# Sequence changes in a helical minibinder against a DUF503 domain-containing protein

The target was a DUF503 domain-containing protein from Calditrichota, possibly one domain of a longer chain. The binder was a 72-residue helical minibinder.

Target sequence: MKMTVGLLAIEIIIPQSGSLKDKRMVINHIKDRLQGKFNVSVAEVGYQEKWQRAQVAIAQVSADRNYVEKTLHKIFRLSDDEHQFEIITYEFEYI

Starting binder sequence: SPEEGAEKVAEALIAFLKELSDMSPEEIFEYLKKKVKSKLLIELLEEILEEGWVKSPKIKEAVERLLKFKEQ

Modelled complex:
């Protein structure tokens, strides 16, 4: 068995969001940016009802674990550099 | 939609699970028990079963056993 799944979960705060609509715009922006630059799947997976908080999951399956690690670390750095939100916690997991 | 988004993240996990199809349910369970650690990954597996996104009886059995084990 030679496949790996990498998962990056980030929990973010969106200080300027005043509605679920505002949050969705921020989430859609990062989803579009990441999926446009990388071959990954991105979804909001937690805190769906909160105006200023979200958990976002980024996943990639590949036969090349090093590629997955590099991709997800690159994504973390890009996400950490975003001005629209702040990362509170994060977790990487590989299976 | 929120469900469509979660399905896209689960797609990577579903593709991975299909690669385990040559293993017995016990072998799949033991492998996943060793590898699956995060709450998020557990929740994704729960959703995959609830939504019926995995068809293989062997994989379903192994994942169900894993989820029960992790509840403890």
């Amino acid at each position: 068995m030679k496949m790996t799944v990498g998962l990056l979960a980030i929990e973010i705060i969106i200080p300027q969001s005043g509605s679920l609509k505002d949050k969705r715009m921020v989430i859609n922006h990062i989803k579009d940016r990441l999926q446009g630059k990388f071959n990954v799947s991105v979804a909001e997976v937690g805190y769906q009802e909160k105006w200023q908080r979200a958990q976002v999951a980024i996943a990639q399956v590949s036969a090349d674990r090093n590629y997955v690690e590099k991709t997800l670390h690159k994504i973390f750095r890009l996400s950490d550099d975003e001005h629209q939100f702040e990362i509170i916690t994060y977790e990487f997991e590989y299976i | 939609s929120p469900e469509e988004g979660a399905e896209k993240v689960a797609e990577a996990l579903i593709a991975f699970l299909k690669e385990l199809s040559d293993m017995s349910p016990e072998e799949i369970f033991e492998y996943l028990k060793k590898k699956v650690k995060s709450k998020l990954l557990i929740e994704l597996l729960e959703e995959i079963l609830e939504e019926g996104w995995v068809k293989s009886p062997k994989i379903k059995e192994a994942v169900e056993r894993l989820l029960k084990f992790k509840e403890q």

## The site and the starting interface

Nothing here was measured in a laboratory: the structures were computed, and the effect of each change was judged by how a structure prediction model scored the interface.

The modelled site was largely nonpolar. Strand residues Val5, Leu7, Val42, Ala43, Val45, Ala57, Val61 and Ile95 of the target supplied much of it, with Met1 and Met3 in nearby loops. Glu93 added a negative charge, and Arg65 a positive one.

Binder helix 1 lay across this surface through Val9, Ala12, Phe16, Glu19 and Leu20. In the loop before helix 3, the backbones of Lys37 and Ser38 hydrogen-bonded to target Glu93, and Ser38 made a further hydrogen bond to it. Leu40, Leu41 and Leu44 of helix 3 covered Leu7, Val45 and Ile95. Each round below tested a variant of the best design so far, called the reference.

## Round 1: F16A

Phe16, in helix 1, rested against target Met3, Val5 and Ile95. Alanine removed its aromatic ring. The F16A change seemed to hurt, by prediction, and the reference stayed as it was. Ala16 had no reliably modelled position at the interface. The likely reason was the loss of nonpolar bulk that the smaller side chain could not replace.

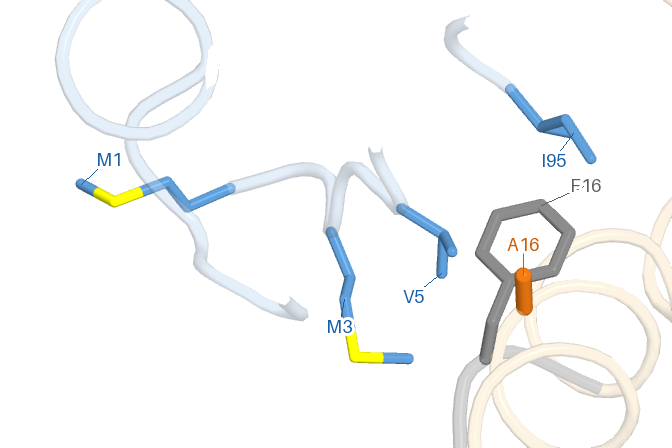
F16A in close-up, with the old side chain in gray, the new one in orange and target Met1, Met3, Val5 and Ile95 in blue. These views use one predicted model apiece and draw its polar contacts as dashes; the description keeps to bonds found in a majority of the models.

## Round 2: L41M

Leu41, in helix 3, touched target Glu93 and Ile95. Methionine kept the position nonpolar but made the side chain longer and unbranched. The L41M change was predicted to help binding, and it was carried forward into the reference. Met41 kept both contacts and added Leu7, while binder Val36 now touched Ile95. The longer, flexible side chain probably covered more of the nonpolar surface.

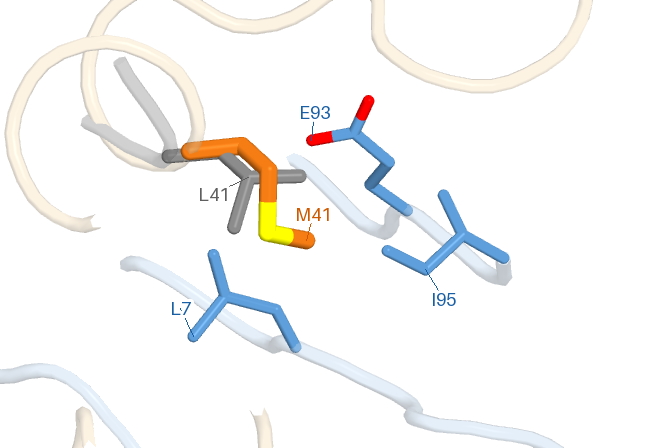
L41M in close-up, with target Leu7, Glu93 and Ile95.

## Round 3: L40I

Leu40, at the start of helix 3, sat against target Leu7 and Val45. Isoleucine has the same size but branches closer to the backbone. L40I on the target: a probable impairment, according to the model, so leucine was retained. Ile40 kept Leu7 but exchanged Val45 for Gln55, and binder Val9 gained Ser41. The different branching may have suited the nonpolar patch less well.

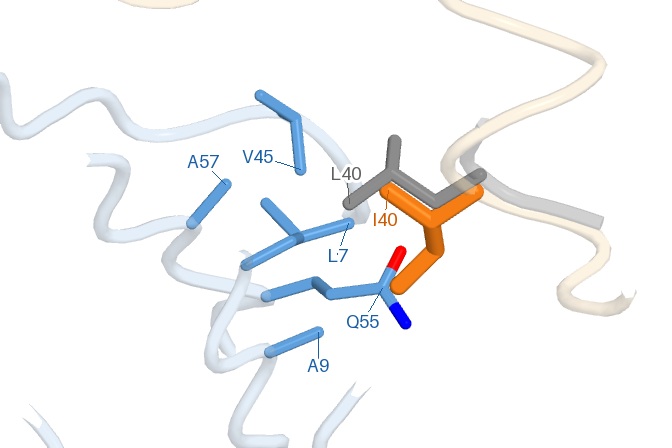
L40I in close-up, with target Leu7, Ala9, Val45, Gln55 and Ala57.

## Round 4: A12I/S38K

Ala12, in helix 1, touched only target Val61. Ser38, in the loop before helix 3, made its backbone hydrogen bond and its further hydrogen bond to Glu93. A12I/S38K, applied to this binder, yielded a predicted looser binder of the target, and neither change was kept. Ile12 reached Val5, Ser41, Ala59, Gln60 and Val61. Lys38 kept the backbone bond and lay against Glu93, but the other hydrogen bond was gone. That loss may have mattered, though the pair could not show which change was responsible.

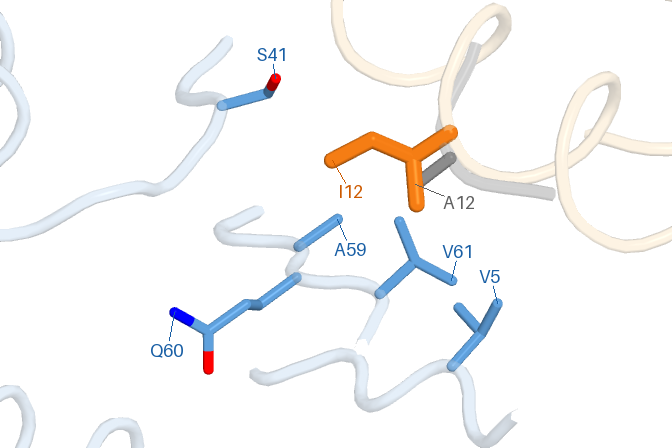
A12I in close-up, with target Val5, Ser41, Ala59, Gln60 and Val61.

## Round 5: V9R/L13R

Both positions were in helix 1. Val9 sat against target Val42, Ala43 and Ala57, while Leu13 only grazed Val5 and Ile95. The change put a long, positively charged side chain at each. All told, the V9R/L13R variant was predicted to bind the target much more weakly, and the reference was unchanged. Neither arginine could be placed with confidence. Charge facing a nonpolar surface was a plausible cause, but the separate contributions remained unknown.

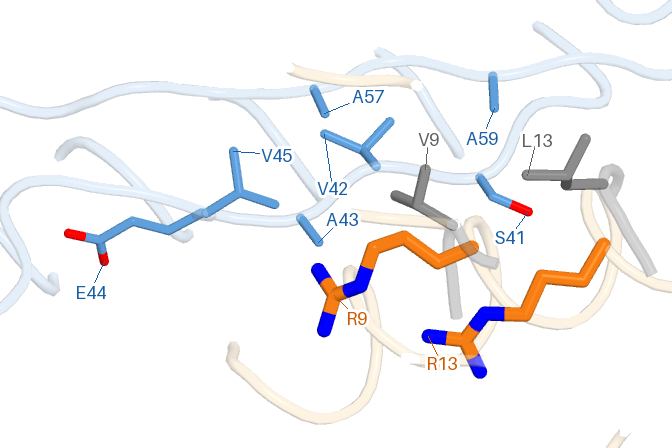
V9R and L13R laid onto the earlier design's pose, with target Ser41, Val42, Ala43, Glu44, Val45, Ala57 and Ala59.

## Round 6: F16A

The alanine change at Phe16 was tested again, now with Met41 present. Phe16 still rested on target Met3, Val5 and Ile95. The F16A change seemed to hurt badly in the computed ranking, and phenylalanine stayed. As before, Ala16 had no dependable placement. The result fitted a need for a large nonpolar side chain here, and Met41 did not make up for its absence.

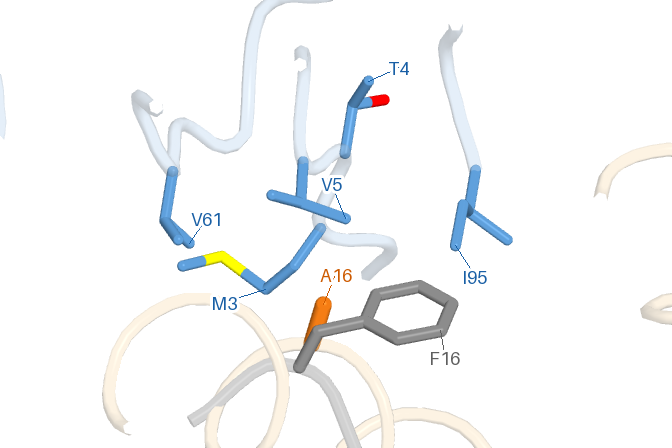
F16A in close-up, with target Met3, Thr4, Val5, Val61 and Ile95.

## Round 7: L20R

Leu20, near the end of helix 1, had touched target Met1 in the starting model but held no steady target contact in the current reference. Arginine introduced length and positive charge. The L20R change was predicted to hurt binding greatly, and leucine was kept. Arg20 was not confidently positioned. With no steady contact to lose, the interface record did not explain the size of the effect.

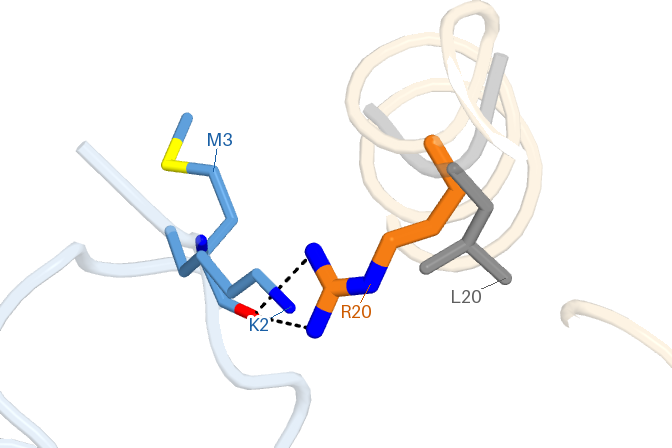
L20R in close-up, with target Lys2 and Met3.

## Round 8: V36S/S38Y

Both positions were in the loop before helix 3. Val36 touched target Ile95, and Ser38 held its two hydrogen bonds to Glu93. The variant made position 36 small and polar and position 38 large and aromatic. V36S/S38Y on the target: a probable large impairment, as modelled, and neither change was adopted. No trustworthy placement emerged for Ser36 or Tyr38. Lost nonpolar contact and added bulk could each have contributed, and the pair did not separate them.

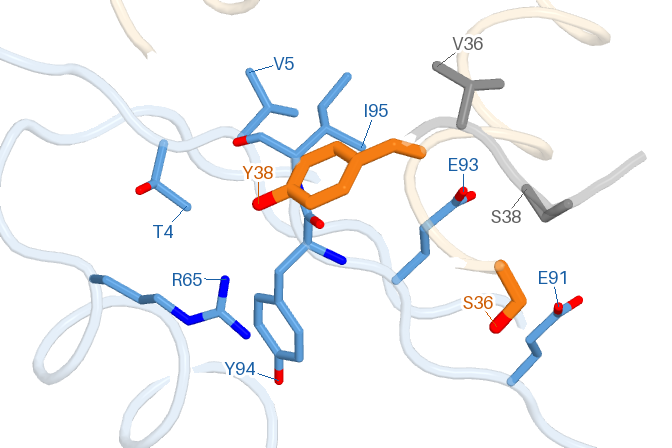
V36S and S38Y laid onto the earlier design's pose, with target Thr4, Val5, Arg65, Glu91, Glu93, Tyr94 and Ile95.

## Round 9: V9F

Val9 was changed alone. It sat against target Val42, Ala43 and Ala57, and phenylalanine kept the position nonpolar while adding a bulky ring. V9F, applied to this binder, yielded a much looser binder of the target by prediction, so valine remained. Phe9 was not placed with confidence. Since polarity was little altered, excess size was the likelier problem.

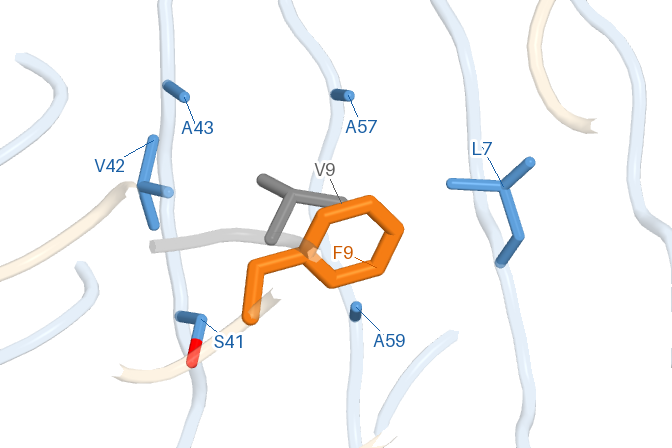
V9F in close-up, with target Leu7, Ser41, Val42, Ala43, Ala57 and Ala59.

## Round 10: L40R

Leu40 again touched target Leu7 and Val45. Arginine replaced this nonpolar side chain with a longer, charged one. All told, the L40R variant was predicted to bind the target far more weakly, and the reference was retained. The model gave Arg40 no reliable position. Placing a charge against Leu7 and Val45 probably carried a cost.

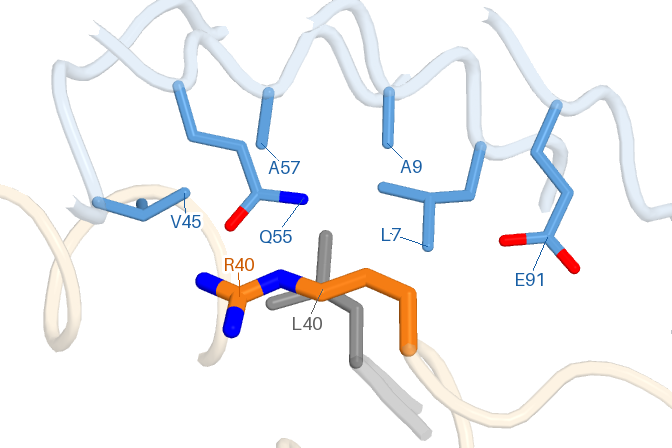
L40R in close-up, with target Leu7, Ala9, Val45, Gln55, Ala57 and Glu91.

## Round 11: V9D/Y31K

Val9 contacted target Val42, Ala43 and Ala57. Tyr31, in helix 2, made only marginal contact with Ile95. The variant put a negative charge at position 9 and a positive one at position 31. The V9D/Y31K change seemed to hurt severely in the prediction, and neither substitution was kept. Both new side chains lacked a confident placement. Aspartate was poorly matched to the nonpolar residues around Val9, but the share due to Lys31 could not be told.

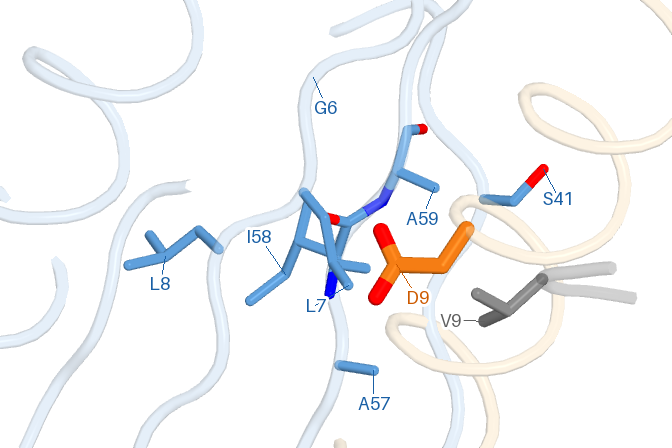
V9D laid onto the earlier design's pose, with target Gly6, Leu7, Leu8, Ser41, Ala57, Ile58 and Ala59.

## Round 12: S38V

Ser38 was changed alone. It held a backbone hydrogen bond and a further one to target Glu93. Valine is only modestly larger but has no hydroxyl group. The S38V change was predicted to hurt binding strongly, and serine stayed. Val38 was not modelled in a dependable position. Losing the polar group beside charged Glu93 was a reasonable explanation.

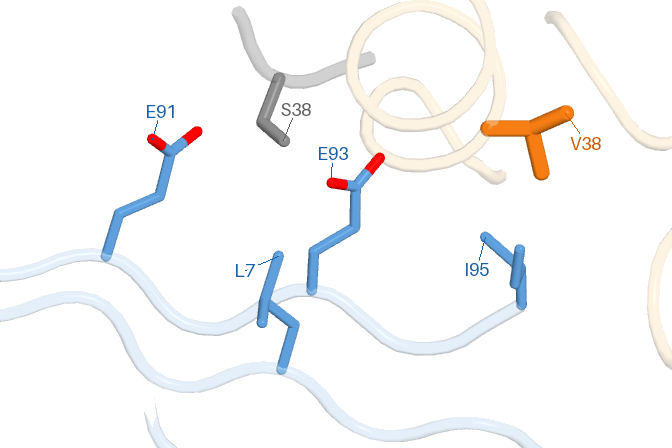
S38V laid onto the earlier design's pose, with target Leu7, Glu91, Glu93 and Ile95.

## Round 13: P2M/V9W

Pro2, near the start of helix 1, touched target Gln48, and Val9 touched Val42, Ala43 and Ala57. Methionine gave position 2 a flexible side chain, while tryptophan gave position 9 a very large aromatic one. P2M/V9W on the target: a probable large impairment in the model, and both original residues were kept. Neither replacement had a secure placement. The bulk of tryptophan was a likely contributor, though P2M was not tested separately.

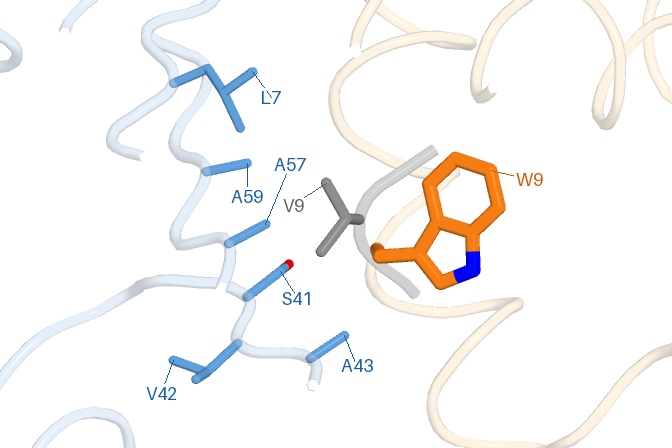
V9W in close-up, with target Leu7, Ser41, Val42, Ala43, Ala57 and Ala59.

## Round 14: L40Y

Leu40 still rested on target Leu7 and Val45. Tyrosine brought an aromatic ring and a polar hydroxyl group. L40Y, applied to this binder, yielded a far looser binder of the target by prediction, and leucine was retained. Tyr40 had no well-defined position. The larger, partly polar side chain probably suited this nonpolar patch poorly.

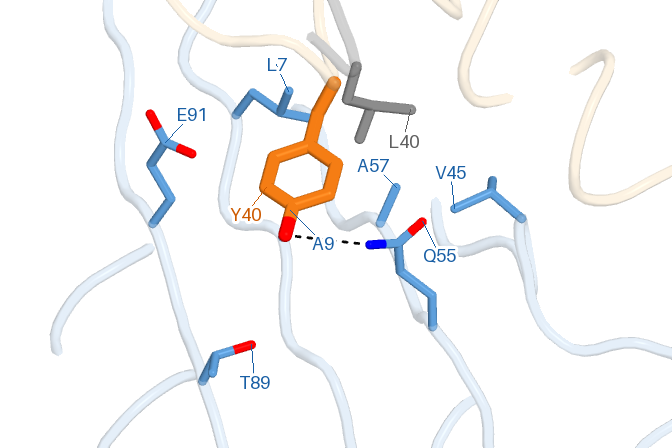
L40Y in close-up, with target Leu7, Ala9, Val45, Gln55, Ala57, Thr89 and Glu91.

## Round 15: A12P

Ala12 touched target Val61. Proline enlarged the side chain modestly and stiffened the backbone, a change that often disturbs the middle of a helix. All told, the A12P variant was predicted to bind the target far more strongly, and Pro12 joined Met41 in the reference. Pro12 touched Ser41, Ala59, Gln60 and Val61. Binder Met23 gained Met1, and Leu44 gained Leu7. The contacts only partly accounted for the gain, since Ile12 had reached the same four residues in a variant that ranked worse.

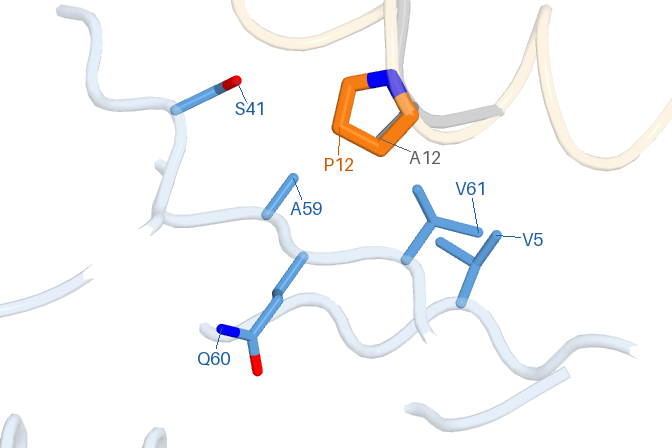
A12P in close-up, with target Val5, Ser41, Ala59, Gln60 and Val61.

## Round 16: L40F

Leu40 was in contact with target Leu7 and Val45. Phenylalanine offered a larger side chain without tyrosine's hydroxyl group. The L40F change seemed to hurt greatly in the prediction, and it was not carried forward. Phe40 kept both contacts and added Ala57, but Met23 lost Met1 and Leu44 lost Leu7. The extra bulk may have disturbed the surrounding fit, since direct contact at position 40 had not been lost.

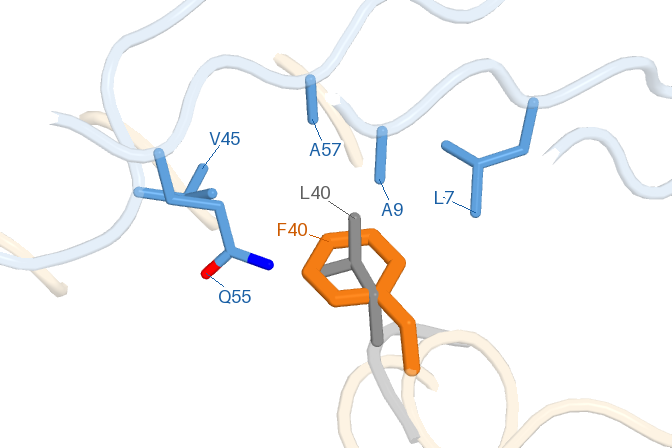
L40F in close-up, with target Leu7, Ala9, Val45, Gln55 and Ala57.

## Round 17: F16A/L66F

With Pro12 present, Phe16 touched target Met1, Met3, Val5 and Ile95. Leu66, in helix 4, had no steady target contact. The F16A/L66F change was predicted to hurt binding by a large margin, and both original residues stayed. Ala16 touched only Met1, Met23 lost its contact with Met1, and Phe66 gained no steady contact. The lost nonpolar coverage at position 16 matched the earlier F16A results, but any effect of L66F remained unresolved.

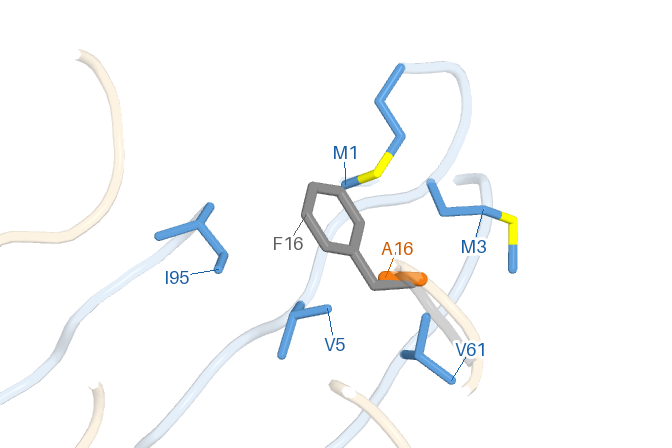
F16A in close-up, with target Met1, Met3, Val5, Val61 and Ile95.

## Round 18: A6L/A15V

Both positions were in helix 1. Ala6 had no steady target contact, and Ala15 barely met Val61. The variant enlarged both nonpolar side chains. A6L/A15V on the target: a probable improvement, as computed, and both changes entered the reference. Leu6 now touched Val45, and Val15 rested on Val61. Added nonpolar contact was a plausible reason, but the two contributions were not separated.

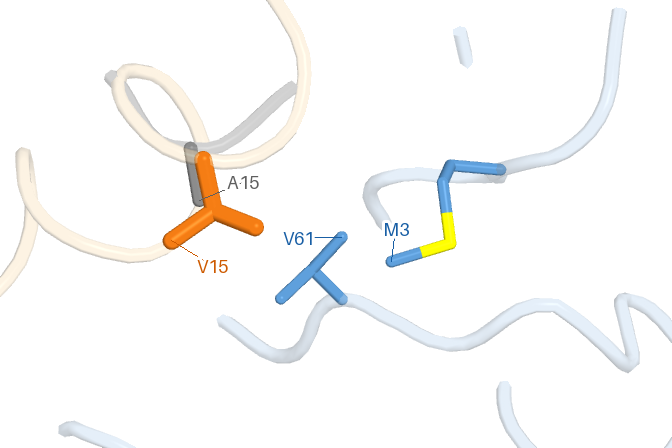
A15V in close-up, with target Met3 and Val61.

## The final design

The best design carried A6L, A12P, A15V and L41M, and was predicted to bind far better than the start.

Final binder sequence: SPEEGLEKVAEPLIVFLKELSDMSPEEIFEYLKKKVKSKLMIELLEEILEEGWVKSPKIKEAVERLLKFKEQ

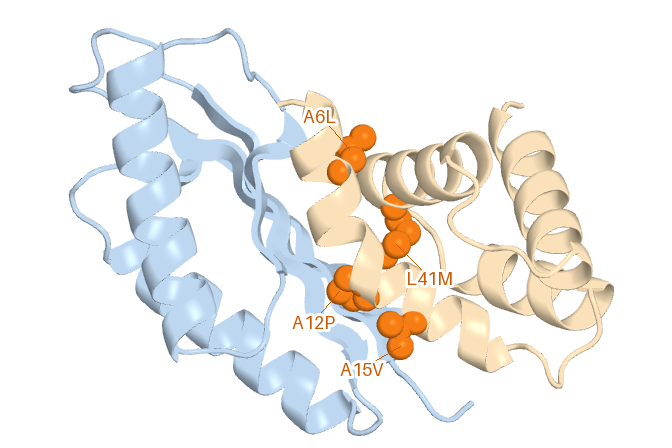
The whole final complex, with the target in pale blue, the binder in pale orange and the side chains that differ from the start as orange spheres.

## What this target wants from a binder

The predictions favor a nonpolar helix 1 fitted closely to the target's strands. Position 16 needs a large nonpolar side chain: phenylalanine reached Met1, Met3, Val5 and Ile95, and alanine alone ranked worse twice. Position 9 favors compact valine beside Val42, Ala43 and Ala57. Phenylalanine alone was unfavorable there, and arginine, aspartate and tryptophan failed only in combinations. Proline was strongly favored at position 12, for reasons the contacts do not fully show. Leucine at 6 and valine at 15 are supported only as a pair.

In helix 3, position 40 favors leucine against Leu7 and Val45; isoleucine, phenylalanine, tyrosine and arginine all ranked lower. Methionine suits position 41, where it spans Leu7, Glu93 and Ile95. In the preceding loop, serine at 38 is favored for its hydrogen bonding to Glu93, and valine alone was a poor substitute.

The predictions advise against charge or excess bulk at positions 9 and 40, and against arginine at position 20. More contacts did not guarantee a better ranking, so a new side chain should also leave its neighbors' contacts intact.